Mutating a minibinder against an NADP oxidoreductase

The target is an NADP oxidoreductase from Actinomycetes, or possibly one domain of it. Its binding site consists of a beta strand and the helices and loops around it.

Target sequence: MPVVAQYGDALAGKVIVDISNPFNSTFDGLAHREETSIAQEVAKAAPASASVVKAFNTVFRHVLEKGRPNVFLAGDNPQAKANVEGFIESLGLRPLDVGGLKMAHWLEGAGVVTVGLANHGVGNLDFALSITELPV

Starting minibinder, 72 residues: MDFDDLVLKTAVRDDGVWQPFIFDLDEEEPQTVELSDGITASAHWVDGVLTIEVRRDDGDVEVILSLRRRAS

Co-folded model of the target and the binder:
Amino acid sequence: MPVVAQYGDALAGKVIVDISNPFNSTFDGLAHREETSIAQEVAKAAPASASVVKAFNTVFRHVLEKGRPNVFLAGDNPQAKANVEGFIESLGLRPLDVGGLKMAHWLEGAGVVTVGLANHGVGNLDFALSITELPV
Amino acid sequence: MDFDDLVLKTAVRDDGVWQPFIFDLDEEEPQTVELSDGITASAHWVDGVLTIEVRRDDGDVEVILSLRRRAS
Repeated sequence: MPVVAQYGDALAGKVIVDISNPFNSTFDGLAHREETSIAQEVAKAAPASASVVKAFNTVFRHVLEKGRPNVFLAGDNPQAKANVEGFIESLGLRPLDVGGLKMAHWLEGAGVVTVGLANHGVGNLDFALSITELPV
Repeated sequence: MDFDDLVLKTAVRDDGVWQPFIFDLDEEEPQTVELSDGITASAHWVDGVLTIEVRRDDGDVEVILSLRRRAS
């Protein structure tokens, strides 16, 4: 669903941080076609001078407010990603860049994984996906 | 860091339909947008916390995002 076309010129020159999860009605998948993402559809509809960064979509609201989760981000414009990383750091959180905007498809999928975990024994929405780094 | 070029795009689900909306992240004055069917989305900063909430016509209020900005 093209969600940004309705805002038109107001988005010129902006960095659009898409935090959406377009879950299907049963919350076991996504509502959009498998080969795309909401973030990529936003980029197609946005003014050419705007940039899109996918971020925050894998973290439950309560965890963002009360915890210190990692925040994954994806986007094609390096300066736009740097600006979003600065914003994430201003919240005291760790940004983790996963690459170009095509990776938004997989971040939206990670949102599905997060809900799947919540539905299968990881309780109370008090968790977030993270990475485990081994010492060298 | 100055975040005046950042906008946050999200959506709320109503009657099976996702209603998208966008707020400026650097706007300190309260922001409000009317969505369909008497649903209002708002964004406001209080004491360094950005709160985004949706108010429905039955008086229900859902907080969909809260972000606390940290000094330094």

The binder's first strand pairs with target V15 to I19 through backbone hydrogen bonds. Target Y7, L11 and I16 form one flank of this pairing, and target V15, I19, F87 and L91 form the other. All structures and effects here come from a computer model, and none is measured.

What does F21V + L25Y + E34R do to the starting design?

Prediction: affinity rises, and this mutant becomes the current lead. Binder Y25 rests against target F87 as leucine did, perhaps benefiting from an aromatic partner. Binder position 21 still only grazes the target and position 34 makes no lasting contact, so the source of the gain is uncertain.

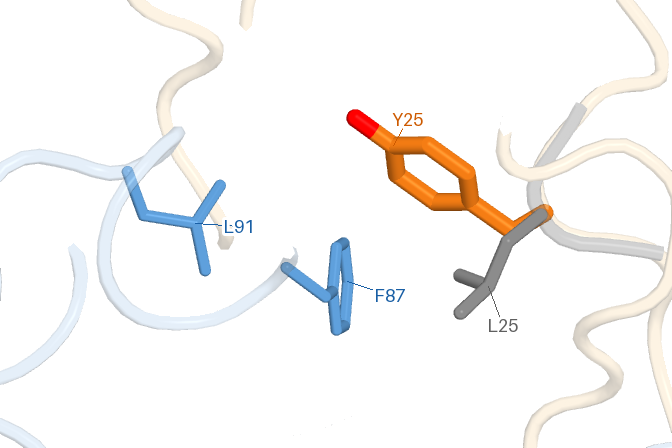
L25Y beside target F87 and L91, with the old side chain gray, the new one orange and target residues blue. The close-ups each come from a single predicted structure, whose polar contacts are dashed; the text counts only contacts that most of the models share.

How does D5N + L8I + K9A + I22L fare?

Prediction: affinity rises, making this the current lead. Binder A9 gives up lysine's salt bridge to target D18, but both it and N5 preserve the backbone pairing. Binder I8 meets target I19 instead of V17, while L22 adds contact with target I16 and a backbone hydrogen bond to Y7. Better nonpolar packing may outweigh the lost charge pair.

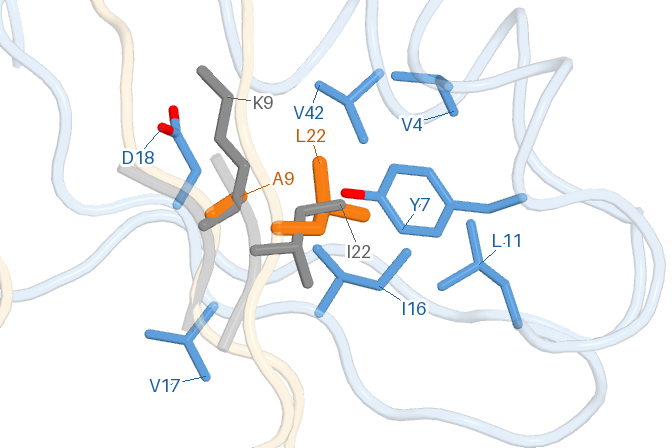
K9A and I22L among target Y7, L11, I16 and D18.

What follows from F3S + L6T + V7E + L65Y?

Prediction: affinity falls sharply. Binder positions 3 and 6 both lose their hold on target F87, probably because small polar side chains cover it poorly. A salt bridge from binder E7 to target K14 and new contacts from Y65 to target F56 and L64 do not compensate.

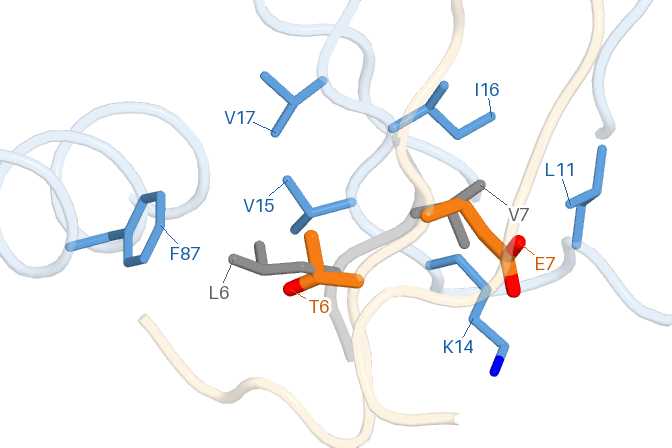
V7E and L6T with target K14, V15, I16 and F87.

What about I8W + A9K + W18K + V33M?

Prediction: affinity falls steeply, and the binder cannot be placed reliably. In the current lead, I8 touches target I19 and W18 lies against target P22 and F23. Crowding the paired strand and removing that aromatic contact are plausible causes.

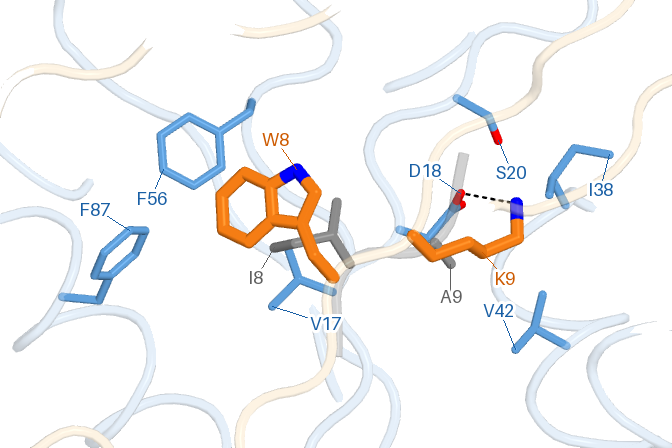
I8W and A9K with target V17, D18 and S20.

Where does L6S + L22M + L67Q take the design?

Prediction: there is a large fall in affinity. Binder M22 still reaches target Y7 and L11, but the polar replacements at 6 and 67 let go of target F87, and the binder shifts. The two leucines seem to help anchor this flank.

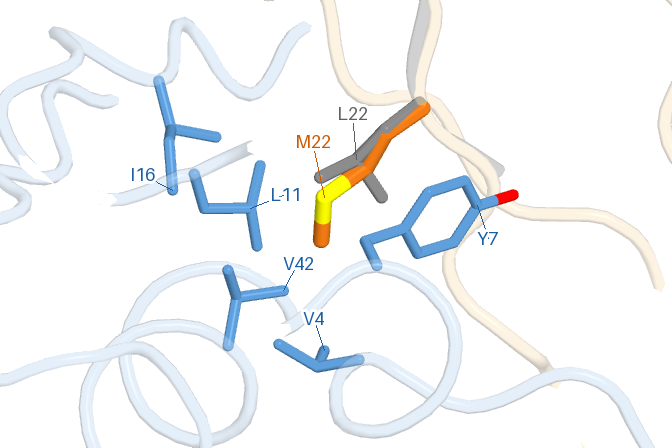
L22M amid target V4, Y7, L11 and V42.

Does F3L + T10A + I64Y change anything?

Prediction: affinity falls. Binder L3 retains target F87 but misses G86 and S90, which the broader phenylalanine ring covered. That may be the cost, since binder A10 still meets target I19 and position 64 remains peripheral.

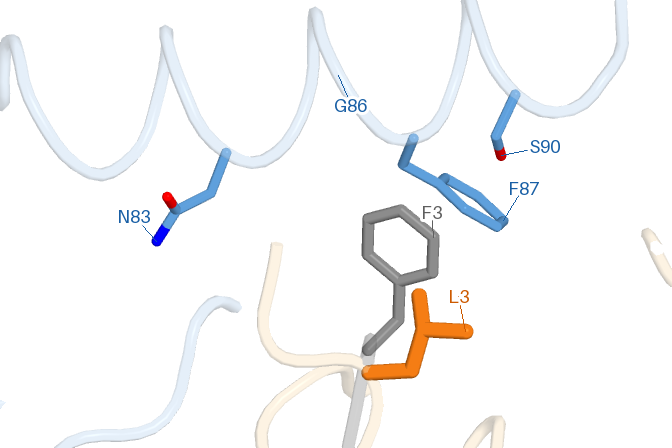
F3L near target G86, F87 and S90.

How does Q19L + L22F + R68N compare?

Prediction: affinity holds about level, and the current lead stays. Binder F22 reaches farther, to target V4 and V42, while N68 trades a salt bridge with target E65 for a hydrogen bond to its backbone. Binder position 19 scarcely participates. Small gains and losses may cancel.

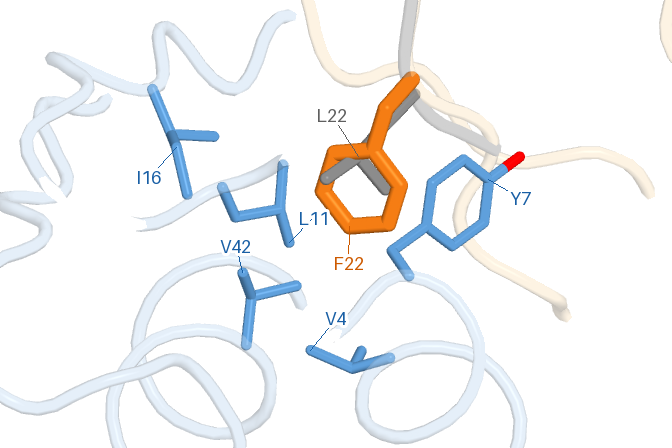
L22F with target V4, Y7, L11, I16 and V42.

What is the effect of V33Y + V63D + S66E?

Prediction: affinity falls. Binder Y33 gains a hydrogen bond to target Y7, and D63 keeps valine's contacts with target R61. However, binder E66 brings a negative charge near target E65, suggesting repulsion.

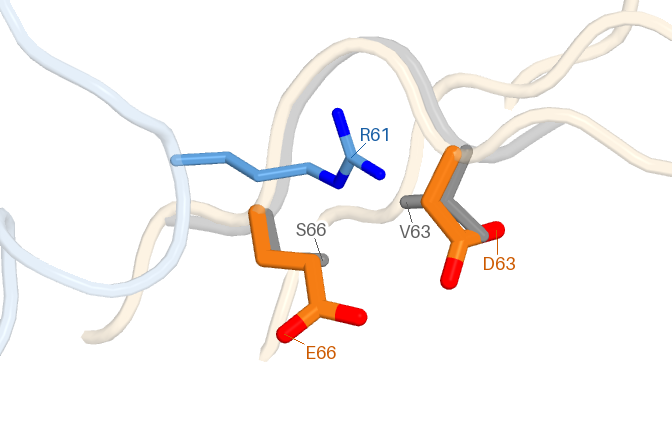
S66E and V63D near target R61.

Which way does F3N + V7Y + W18L move the design?

Prediction: a fall in affinity results. Binder N3 leaves the helix around target F87, and L18 loses tryptophan's packing and hydrogen bond with target F23. Tyrosine at binder position 7 preserves valine's contacts, so the two lost rings are likelier causes.

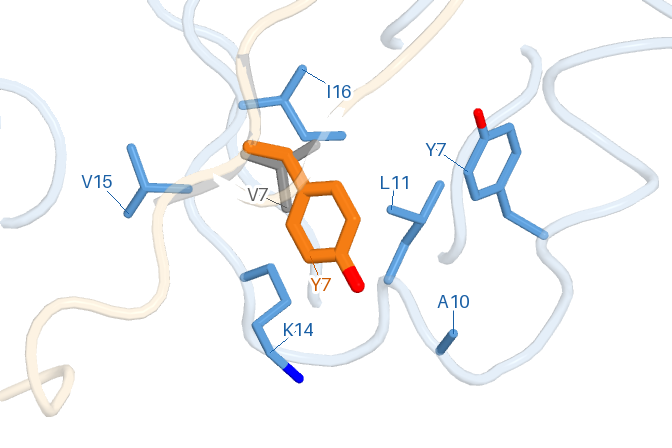
Binder V7Y beside target Y7, L11, K14 and I16.

What happens with F3Y + P20G + R68F?

Prediction: affinity falls a long way. Binder Y3 keeps phenylalanine's contacts, but G20 loses proline's fit against target M1, V4 and V42, and nearby binder W18 releases target F23. Flexible glycine may loosen this strand. Binder F68 also forfeits the salt bridge to target E65.

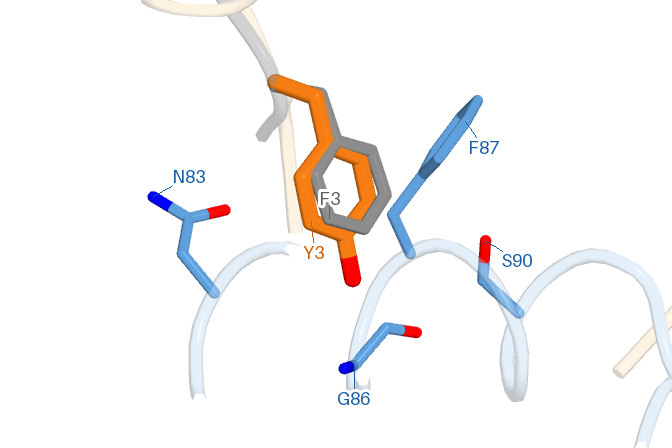
F3Y alongside target G86, F87 and S90.

How does the design respond to L6Y + Y25W + L65I?

Prediction: its affinity falls. Binder Y6 exchanges contact with target F87 for a hydrogen bond to N83. Since binder W25 and I65 keep their partners and add others, position 6 may simply suit leucine better.

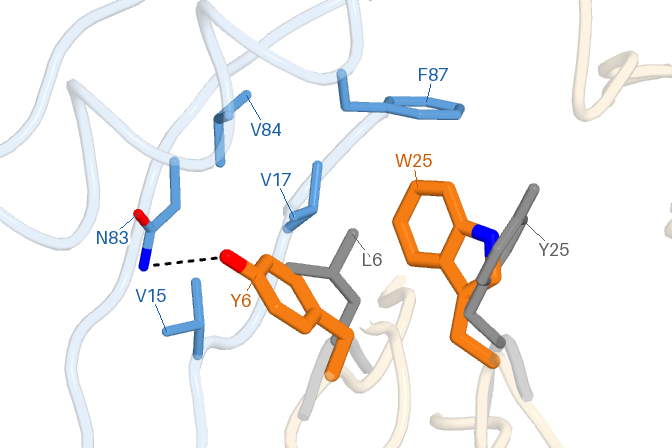
L6Y and Y25W among target V15, V17, N83 and F87.

What comes of A9S + L67R + R70S?

Prediction: affinity falls. Binder R67 hydrogen bonds to the target backbone at L64 and L91 but no longer covers F87, and binder S70 loses target S90 and L91. Binder S9 preserves the strand pairing. The new polar bonds appear not to repay the lost packing.

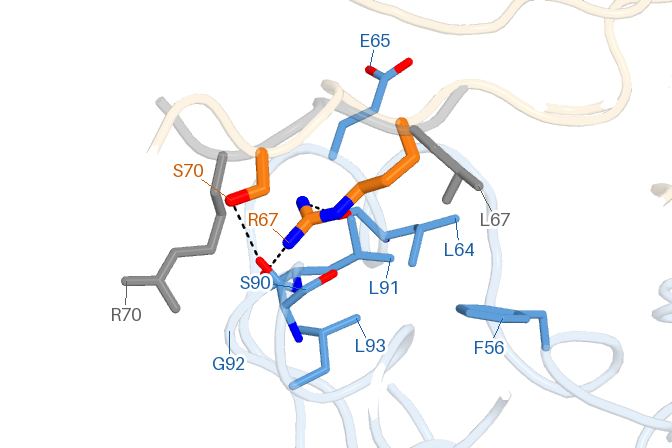
L67R and R70S with target L64, S90 and L91.

And V7Q + L65D + L67S?

Prediction: affinity falls heavily. Binder Q7 keeps valine's contacts, whereas D65 largely withdraws from target I19 and S67 loses target F87 and L91. Short polar groups probably cannot replace leucines against this nonpolar surface.

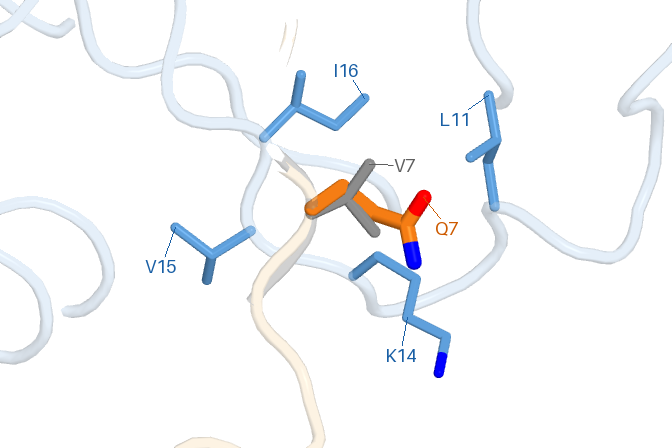
V7Q next to target L11, K14, V15 and I16.

What would V7S + P20E + Y25R do?

Prediction: affinity falls greatly, with no dependable model of the complex. Each mutation puts a polar or charged group where the current lead touches nonpolar target residues. Both flanks may suffer, though the individual effects cannot be separated.

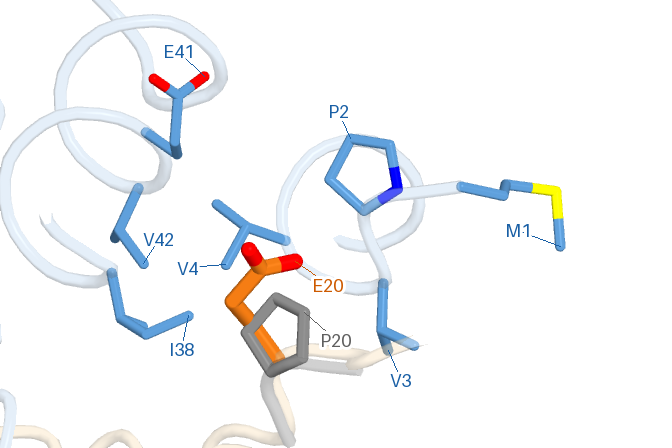
P20E with target M1, V4, E41 and V42.

How does T10A + D24F + V33T turn out?

Prediction: affinity rises, and this mutant takes over as the current lead. Binder D24 had no stable partner, whereas F24 lies against target Y7, L11 and K14, plausibly extending the hydrophobic interface. Binder T33 remains marginal. The backbone of binder A11 gains a hydrogen bond to target S20, as it did in the earlier mutant containing T10A, so F24 may not act alone.

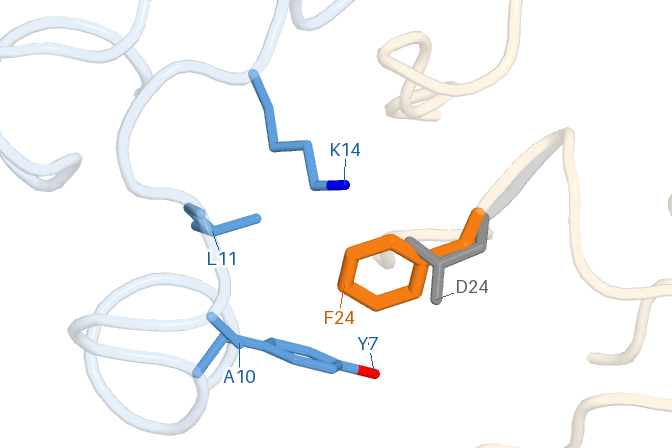
D24F beside target Y7, A10, L11 and K14.

What does D4N + R13E + S66T bring?

Prediction: affinity is essentially unchanged, so the current lead is retained. These binder positions at most brush the target before and after, which may explain their tolerance.

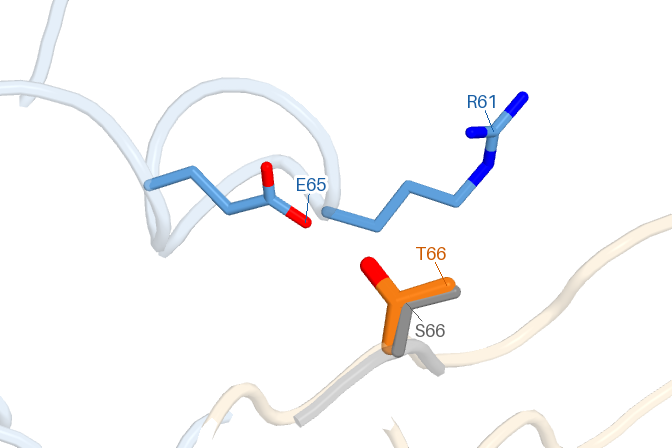
S66T near target R61 and E65.

Where does L6H + A10S + L22R + S66A land?

Prediction: affinity falls sharply, and no trustworthy binding arrangement emerges. In the current lead, L6 covers target V15 and F87, and L22 covers target Y7 and L11. Histidine and arginine probably match these surfaces poorly.

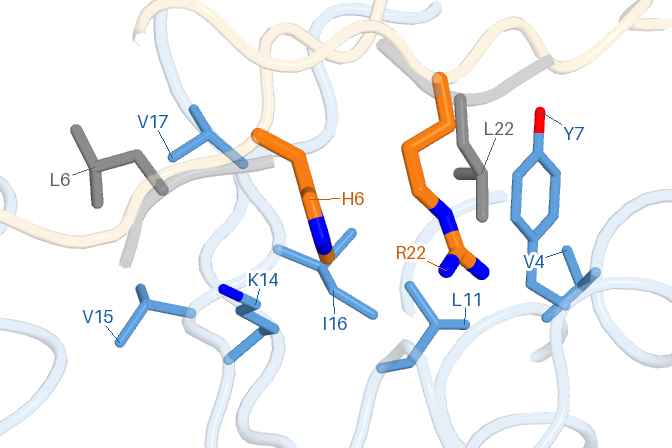
L6H and L22R laid onto the earlier design's pose, with target Y7, L11, V15 and I16.

The best design overall combines F21V + L25Y + E34R, D5N + L8I + K9A + I22L and T10A + D24F + V33T. Its predicted affinity is far above that of the start, and its interface is modelled with confidence.

Final sequence: MDFDNLVIAAAVRDDGVWQPVLFFYDEEEPQTTRLSDGITASAHWVDGVLTIEVRRDDGDVEVILSLRRRAS

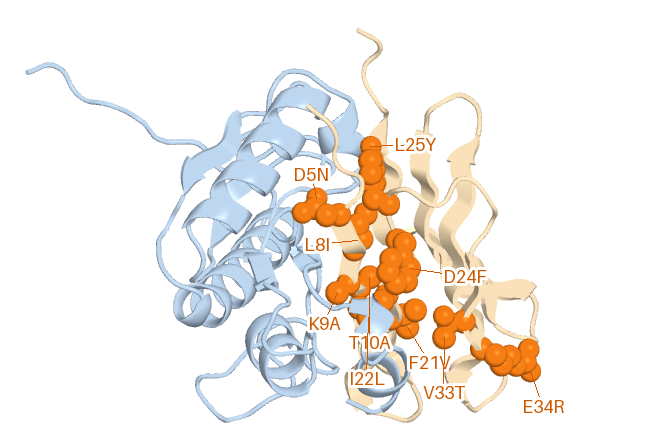
The final complex, with the target pale blue, the binder pale orange and side chains that differ from the start as orange spheres.

What does this target want from a binder? Because the mutations come in groups, preferences at single positions are inferences. The predictions favor a strand that pairs with target V15, V17 and I19 through the backbone of binder positions 5, 7 and 9, where alanine suffices at 9.

On the flank around target F87 and I19, they favor aromatic rings at binder positions 3 and 25 and leucines at 6, 65 and 67. Facing target Y7 and L11, they favor binder V7, leucine or phenylalanine at 22, and phenylalanine at 24. Binder P20 against target V4 and V42, and W18 against target P22 and F23, complete the interface.

The predictions argue against polar or charged replacements at these hydrophobic positions, glycine at binder position 20, and a negative charge beside target E65. Extra hydrogen bonds or salt bridges are not expected to make up for lost nonpolar packing.